The target is a YbjN domain-containing protein from Actinomycetes.

Target sequence: MATWADLKSYARSNYKISDEQQDLIKLVFETGNLRSQAVLLCHVTLADADEDWVQIESPFGELNSVNLVQALREVGNTLCGGVSVVGDMVTFRHAVPLLNLNINEFERPLALVTSTADRLEHLLTGADRY

Starting nanobody, numbered sequentially like the target: QVQLVESGGGPVEAGGSLRLSCAASGRTSDVIFMAWFRQAPGKEREFLSVLDLVEGLRSIADSVKGRFTMSRDPAKITVYLQMNGLKPEDTAVYYCAASDDDNWYRARLEDGYDDWGQGTQVTVSS

A model of the two together, with the target as the first chain:
């Protein structure tokens, strides 16, 4: 993969898409025991370097209802990604550059973001809304 | 509240270039996003480009990618829209917008912005 268009084409062939816009794809993953997790693929450009990246991001709770200190402690053992706040949502996020991106360099972080966000949602909220 | 003043519009021949400016004043320290939109006669307002002033992220609409470039003055809250290869279909009122919301997913949406300029007219003749 080398472009956002390449990644979109790959995603249409390999994942369940629930929403698609010019710079955004929303994926839905089945995570076992009738649970599912939404993951957002967001095309962004790092303006100073003119570099295209994909943010792989999954919300796991609302800002006003999630224990942020607990969330931060729970992700302290993850290989990649981190906790972010976007609007009123708490998310688990990782980003990779698109130039010369191999499939495993996309799929491995995607799997980690998906599983980590699902785990955090279950642990911290007990719901499956994301 | 942020006041936004666009400038640099006007008539231009097809194939030409213009550089629009948007100067922000007022409560500018809270501004996260600044964006350009346009509205052609009889059409809805169209997203063109956005810059996240904190994270340095940029997005640009496919319809103008390669021809339009958004930039900022690092010393002040002023953003620019460099427009090259202008076509008659680019004729519109161009608007600057600002938001203190940090939600990138709303940054391409008209209703993601609370503060708007009055607009500057760009007219591209053939």
């Amino acid at each position: 993969m080398a472009t956002w268009a390449d990644l979109k084409s790959y995603a249409r062939s390999n994942y369940k898409i629930s929403d698609e816009q010019q710079d955004l794809i929303k994926l839905v993953f089945e995570t076992g025991n009738l649970r599912s997790q939404a993951v957002l693929l967001c095309h962004v450009t790092l303006a100073d370097a003119d570099e295209d990246w994909v943010q792989i991001e999954s919300p796991f709770g609302e800002l006003n209802s999630v224990n942020l200190v607990q969330a931060l402690r729970e992700v302290g053992n993850t290989l990649c990604g981190g906790v972010s706040v976007v609007g009123d949502m708490v998310t688990f996020r990782h980003a990779v550059p698109l130039l010369n991106l191999n499939i495993n360099e996309f799929e491995r972080p995607l799997a980690l973001v998906t599983s980590t966000a699902d785990r955090l949602e279950h642990l911290l909220t007990g719901a499956d809304r994301y | 509240q942020v006041q936004l003043v666009e400038s640099g519009g006007g008539p231009v021949e097809a194939g030409g270039s213009l550089r629009l400016s948007c100067a922000a004043s007022g409560r500018t320290s809270d501004v996260i996003f600044m964006a350009w939109f346009r509205q052609a006669p009889g059409k809805e307002r169209e997203f063109l480009s956005v810059l996240d002033l904190v994270e340095g992220l940029r997005s640009i609409a496919d319809s103008v990618k390669g021809r339009f470039t958004m930039s900022r003055d690092p010393a002040k809250i002023t953003v620019y829209l460099q427009m090259n290869g202008l076509k008659p279909e680019d004729t519109a009122v161009y608007y600057c917008a600002a938001s203190d919301d940090d939600n990138w997913y709303r940054a391409r949406l008209e209703d993601g912005y609370d503060d708007w300029g009055q607009g500057t007219q760009v007219t591209v003749s053939s």

All structures and effects described here come from a predictive model, and real binding may differ.

Q: Relative to the starting design, our baseline, is L51Q/Y105V predicted to bind more tightly or more loosely?

A: Far more loosely. The nanobody's Tyr105, in CDR3, lies against the target's Leu24, Leu40, Cys42, Glu57 and Val86 and hydrogen-bonds to Glu57. Valine lacks that reach and the hydroxyl, and the model cannot place the variant reliably. Leu51 in CDR2 only grazes the target's Ala47, but its replacement may share the blame.

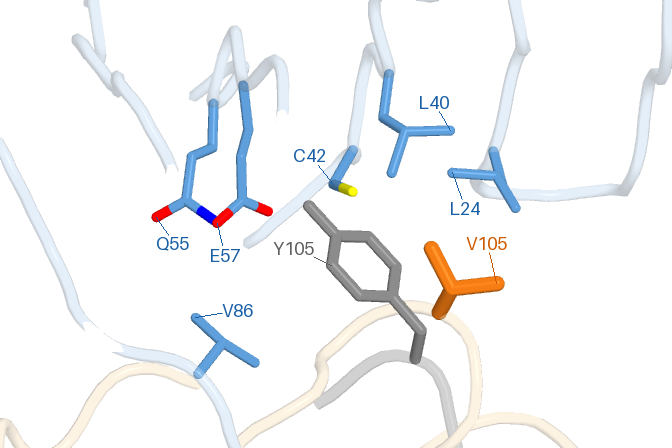
Y105V, with the old side chain gray, the new one orange and target residues, including Leu24, Leu40 and Glu57, blue. These views use one predicted model apiece and draw its polar contacts as dashes; the text counts only contacts that most of the models share.

Q: Which is predicted to bind more tightly, L57V/D102W/Y105F or the baseline?

A: The baseline, by far. Valine shortens the nanobody's Leu57, which rests on the target's Val44. Tryptophan puts bulk where Asp102 hydrogen-bonds to the backbone of the target's Gly87, and phenylalanine removes Tyr105's hydroxyl. Any of these could explain why no dependable complex emerges.

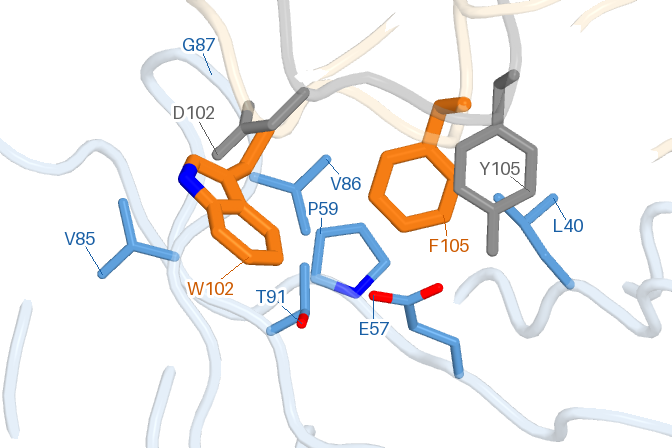
Y105F and D102W, with target residues including Leu40, Glu57, Val86 and Gly87.

Q: What is the computed net effect of N103D on binding?

A: A loss, with no trustworthy binding geometry. Asn103 in CDR3 leans on the target's Val86. Aspartate has nearly the same shape, so its added charge may be unwelcome in this already acidic loop, though the contacts don't settle it.

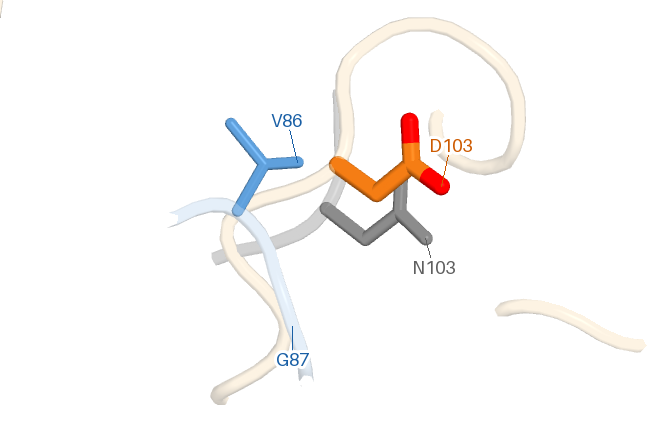
N103D, with the target's Val86 and Gly87.

Q: What should we expect R58T/D101E/Y105N to do to binding strength?

A: Probably weaken it greatly, and its placement is uncertain. Threonine cannot reproduce the salt bridge from Arg58 in CDR2 to the target's Asp50, and asparagine is a small, polar substitute for Tyr105's ring. Asp101 only brushes the target's Gly87, making its replacement a less obvious suspect.

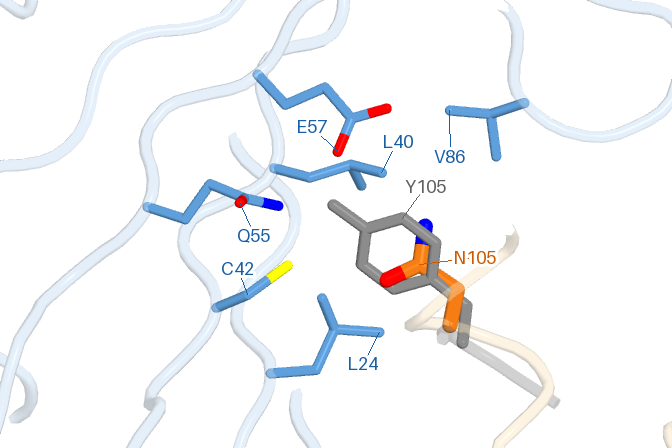
Y105N, with target residues including Leu24, Leu40, Cys42 and Glu57.

Q: True or false: L57I/S59H/Y105N is predicted to outbind the baseline.

A: False. It falls far short and finds no convincing fit. Tyr105's ring is gone again, while the CDR2 replacements alter Leu57, which touches the target's Val44, and Ser59, which hydrogen-bonds to the target's Asp23. Losing the tyrosine is a recurring suspect, though never an isolated one.

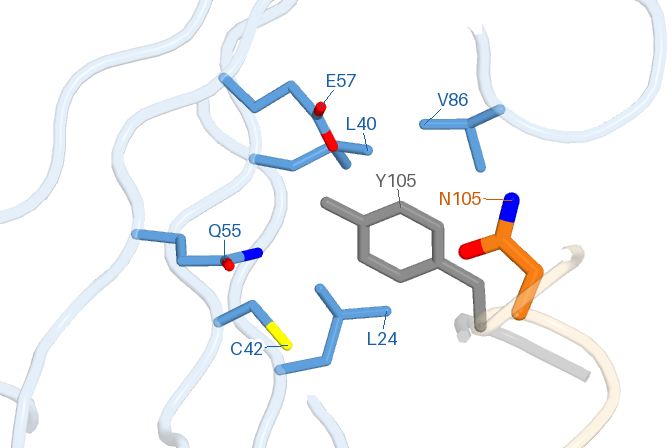
Y105N laid onto the earlier design's pose, with target residues including Leu24, Leu40 and Glu57.

Q: Is W104T a tighter or a looser binder than the baseline in the model?

A: Much looser, with no reliable pose. Trp104 in CDR3 reaches the target's Val44 on a strand. Threonine is probably too short to span that gap.

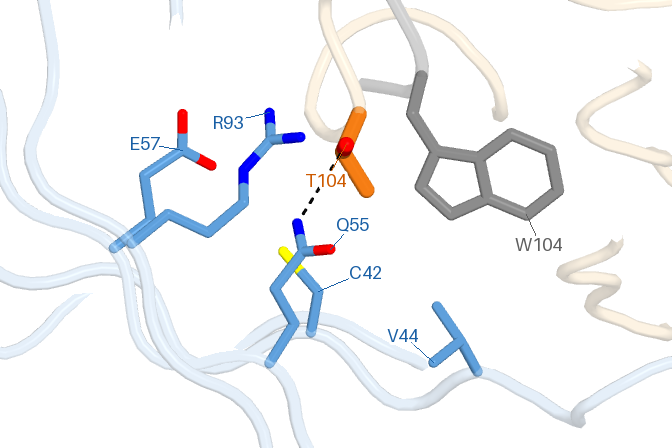
W104T, with the target's Cys42, Val44, Gln55, Glu57 and Arg93.

Q: Between E55D and the baseline, which has the higher predicted affinity?

A: The baseline. The nanobody's Glu55, in CDR2, only skims the target's Leu46, yet shortening it leaves the model unsure of the complex. So faint a contact doesn't explain the loss.

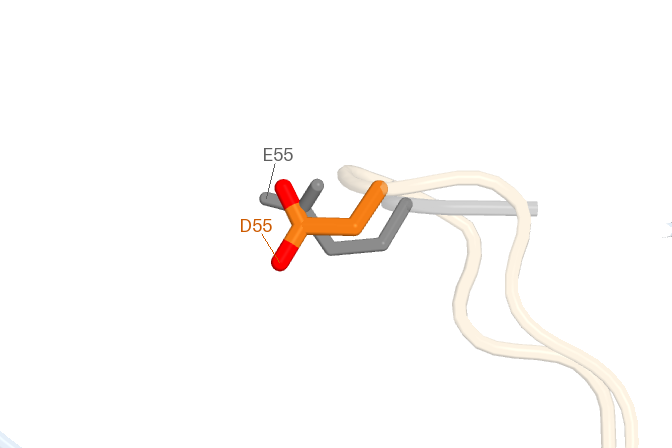
E55D, with no target residue close enough to draw.

Q: What net change in binding is predicted for R58V/R108Y?

A: Essentially none. Val58 keeps the backbone hydrogen bond to the target's Thr45 and the contact with Ala47, but loses the Asp50 salt bridge. Position 108 in CDR3 trades a salt bridge with the target's Asp23 and contact with Gln22 for packing against Asp23 and Leu24.

Elsewhere, the nanobody's Asp101 and Asp102 gain bonds to the target's Gly87 and Arg93, while Tyr105 lets go of Cys42 and Glu57. Gains and losses seem to cancel, and the baseline stays.

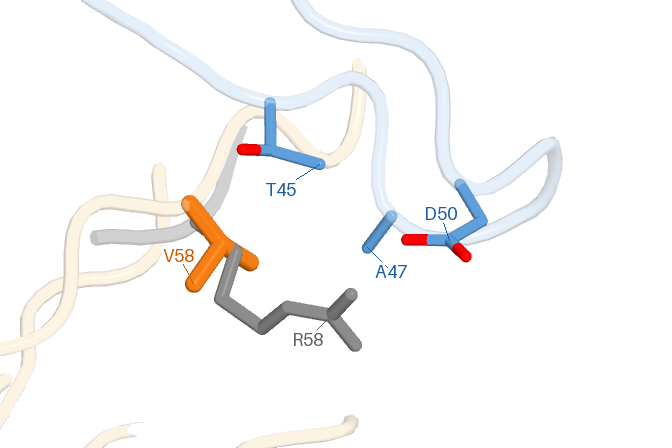
R58V, with the target's Thr45, Ala47 and Asp50.

Q: What would you expect L57Y/W104M to do to binding?

A: Probably weaken it severely, and the model settles on no clear complex. The nanobody's Leu57 and Trp104 both rest on the target's Val44. Tyrosine may crowd that spot, and methionine may cover it less well than tryptophan.

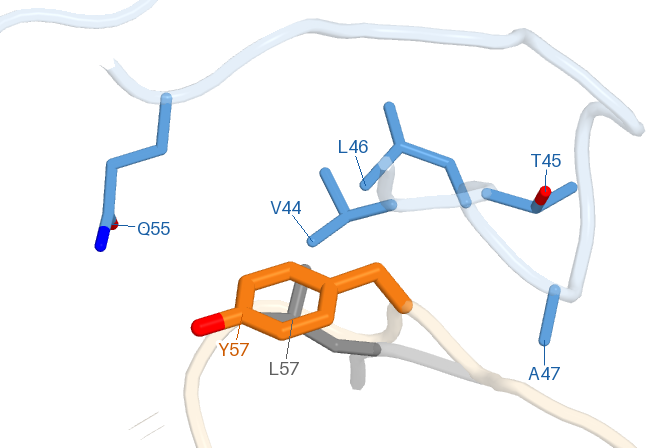
L57Y, with target residues including Val44, Leu46 and Ala47.

Q: True or false: F33L should outperform the baseline in computed binding.

A: True, and it becomes the new baseline. Neither side chain at this CDR1 position touches the target steadily, so the effect is presumably indirect, perhaps through how CDR3 sits. The nanobody's Asp102 gains a salt bridge with the target's Arg93, and Trp104 reaches Cys42. Tyr105 gives up the target's Cys42 and Glu57 and hydrogen-bonds to Asp19.

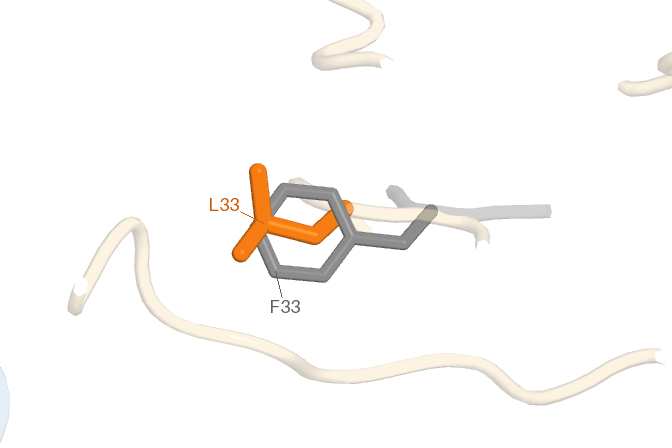
F33L, with no target residue near enough to show.

Q: Is D102N/E110P predicted to bind more tightly or more loosely than this baseline?

A: Neither, so it is not kept. Neutral Asn102 loses the salt bridge and only grazes the target's Val85, Val86 and Arg93, while the nanobody's Asp101 settles against Val86. Position 110 in CDR3 makes no lasting contact either way. The Arg93 bridge appears dispensable here.

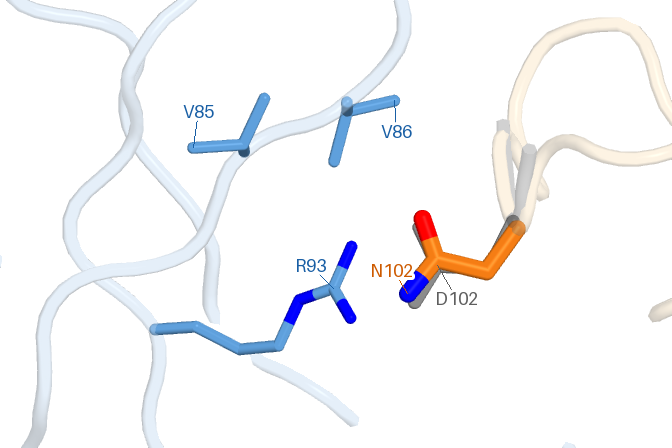
D102N, with the target's Val85, Val86 and Arg93.

Q: Which does the model favor as a binder, E55A/N103D or the baseline?

A: E55A/N103D, and both replacements carry forward. Ala55 skims the target's Leu46 as glutamate did, and Asp103 leans on Val86 as asparagine did. The one new contact is the nanobody's Asp101 against Val86.

N103D alone hurt the starting design, so context matters. Removing Glu55's charge may offset the added one, or Leu33 may help the loop accommodate it.

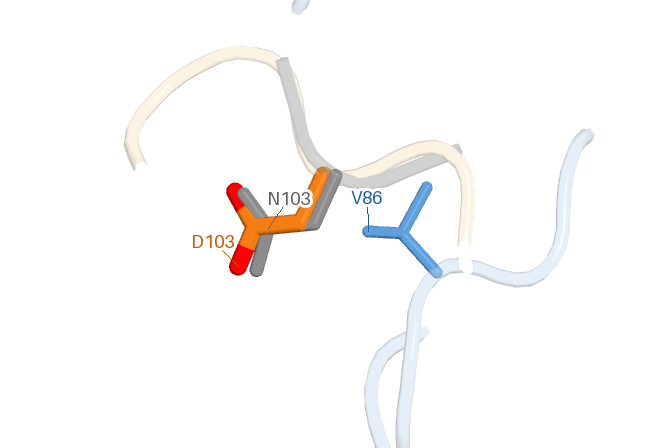
N103D, with the target's Val86.

Q: What is the predicted net effect of D101S/D102N/W104K?

A: A gain, making this the baseline. Lys104 keeps tryptophan's contact with the target's Cys42 and gives up Val44, but adds a hydrogen bond to Gln55 and a salt bridge to Glu57. Its length and charged tip seem to suit this polar patch, despite the target's positive Arg93 nearby.

Asn102 trades its bonds with Arg93 for hydrogen bonds to the backbone of the target's Val85 and Gly87. Ser101 only brushes Gly87, where aspartate bonded to it and touched Val86. Tyr105 regains its bond to the target's Glu57, leaves Asp19 and nestles against Val86 and Met89, while Ser59 and Asp103 lose their contacts with Asp23 and Val86. The three replacements share the credit.

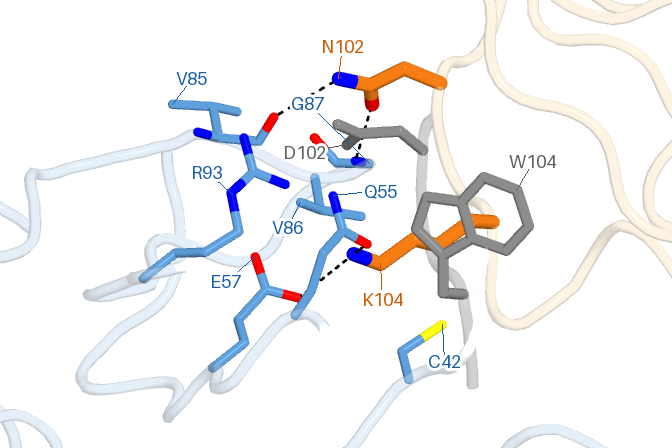
W104K and D102N, with target residues including Gln55, Glu57, Val85, Gly87 and Arg93.

Q: What, if anything, is V54I/R106K expected to do to binding?

A: Probably nothing. Both replacements are conservative, and neither position 54 in CDR2 nor 106 in CDR3 holds a steady target contact before or after. The baseline stands.

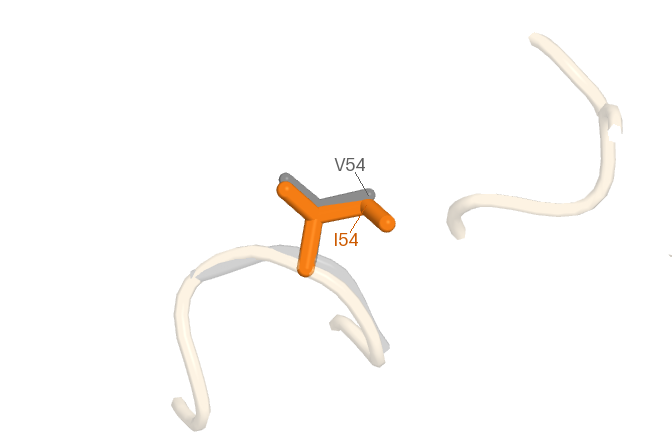
V54I, with no target residue in drawing range.

Q: True or false: R58D is predicted to bind better than the baseline.

A: False, it does far worse. Asp58 keeps the backbone bond to the target's Thr45 and the Ala47 contact, but loses the Asp50 salt bridge. New contacts from the nanobody's Ser59 to Asp23 and Arg108 to Gln22 don't compensate. Since neutral valine was tolerated here alongside R108Y, repulsion from Asp50 is a likely culprit.

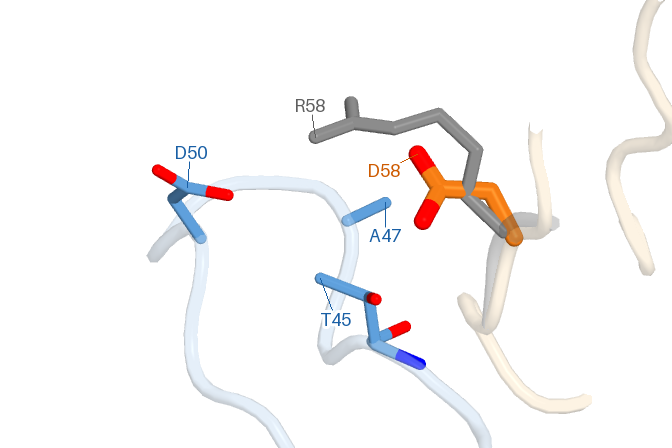
R58D, with the target's Thr45, Ala47 and Asp50.

The best design overall is F33L/E55A/D101S/D102N/N103D/W104K, with a confidently modelled interface and far better predicted binding than the start.

Final sequence: QVQLVESGGGPVEAGGSLRLSCAASGRTSDVILMAWFRQAPGKEREFLSVLDLVAGLRSIADSVKGRFTMSRDPAKITVYLQMNGLKPEDTAVYYCAASDSNDKYRARLEDGYDDWGQGTQVTVSS

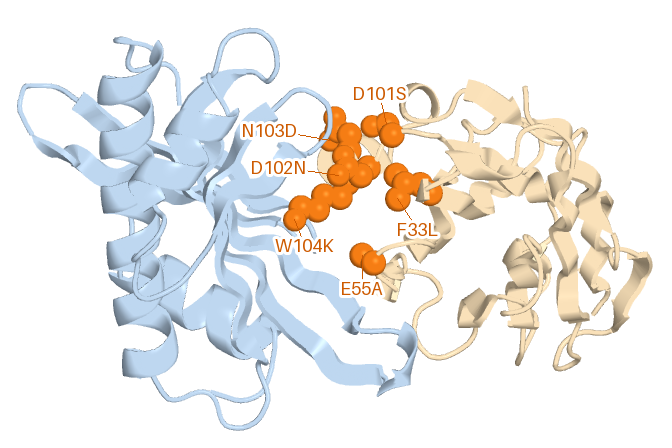
The final complex, with the target pale blue, the nanobody pale orange and side chains that differ from the start as orange spheres.

The predictions favor a CDR2 whose Gly56 and Arg58 pair backbone to backbone with the target's Ala47 and Thr45, with Leu57 covering Val44 and Leu46 and a positive side chain at 58 facing Asp50. Framework residues Ile60 and Asp62 hold the target's Gln22, and Arg108 bridges to Asp23.

In CDR3, they favor tyrosine at 105, its ring against the target's Leu24, Leu40, Val86 and Met89 and its hydroxyl available to Glu57. They also favor, as a set, a long, positive lysine at 104 for the target's Gln55 and Glu57, asparagine at 102 for the Val85 and Gly87 backbone, and serine at 101. Behind the interface, leucine is preferred to phenylalanine at 33.

They disfavor an acid at 58 and a short side chain such as threonine at 104. Every variant that replaced Leu57 or Tyr105 also fared far worse, though always alongside other replacements.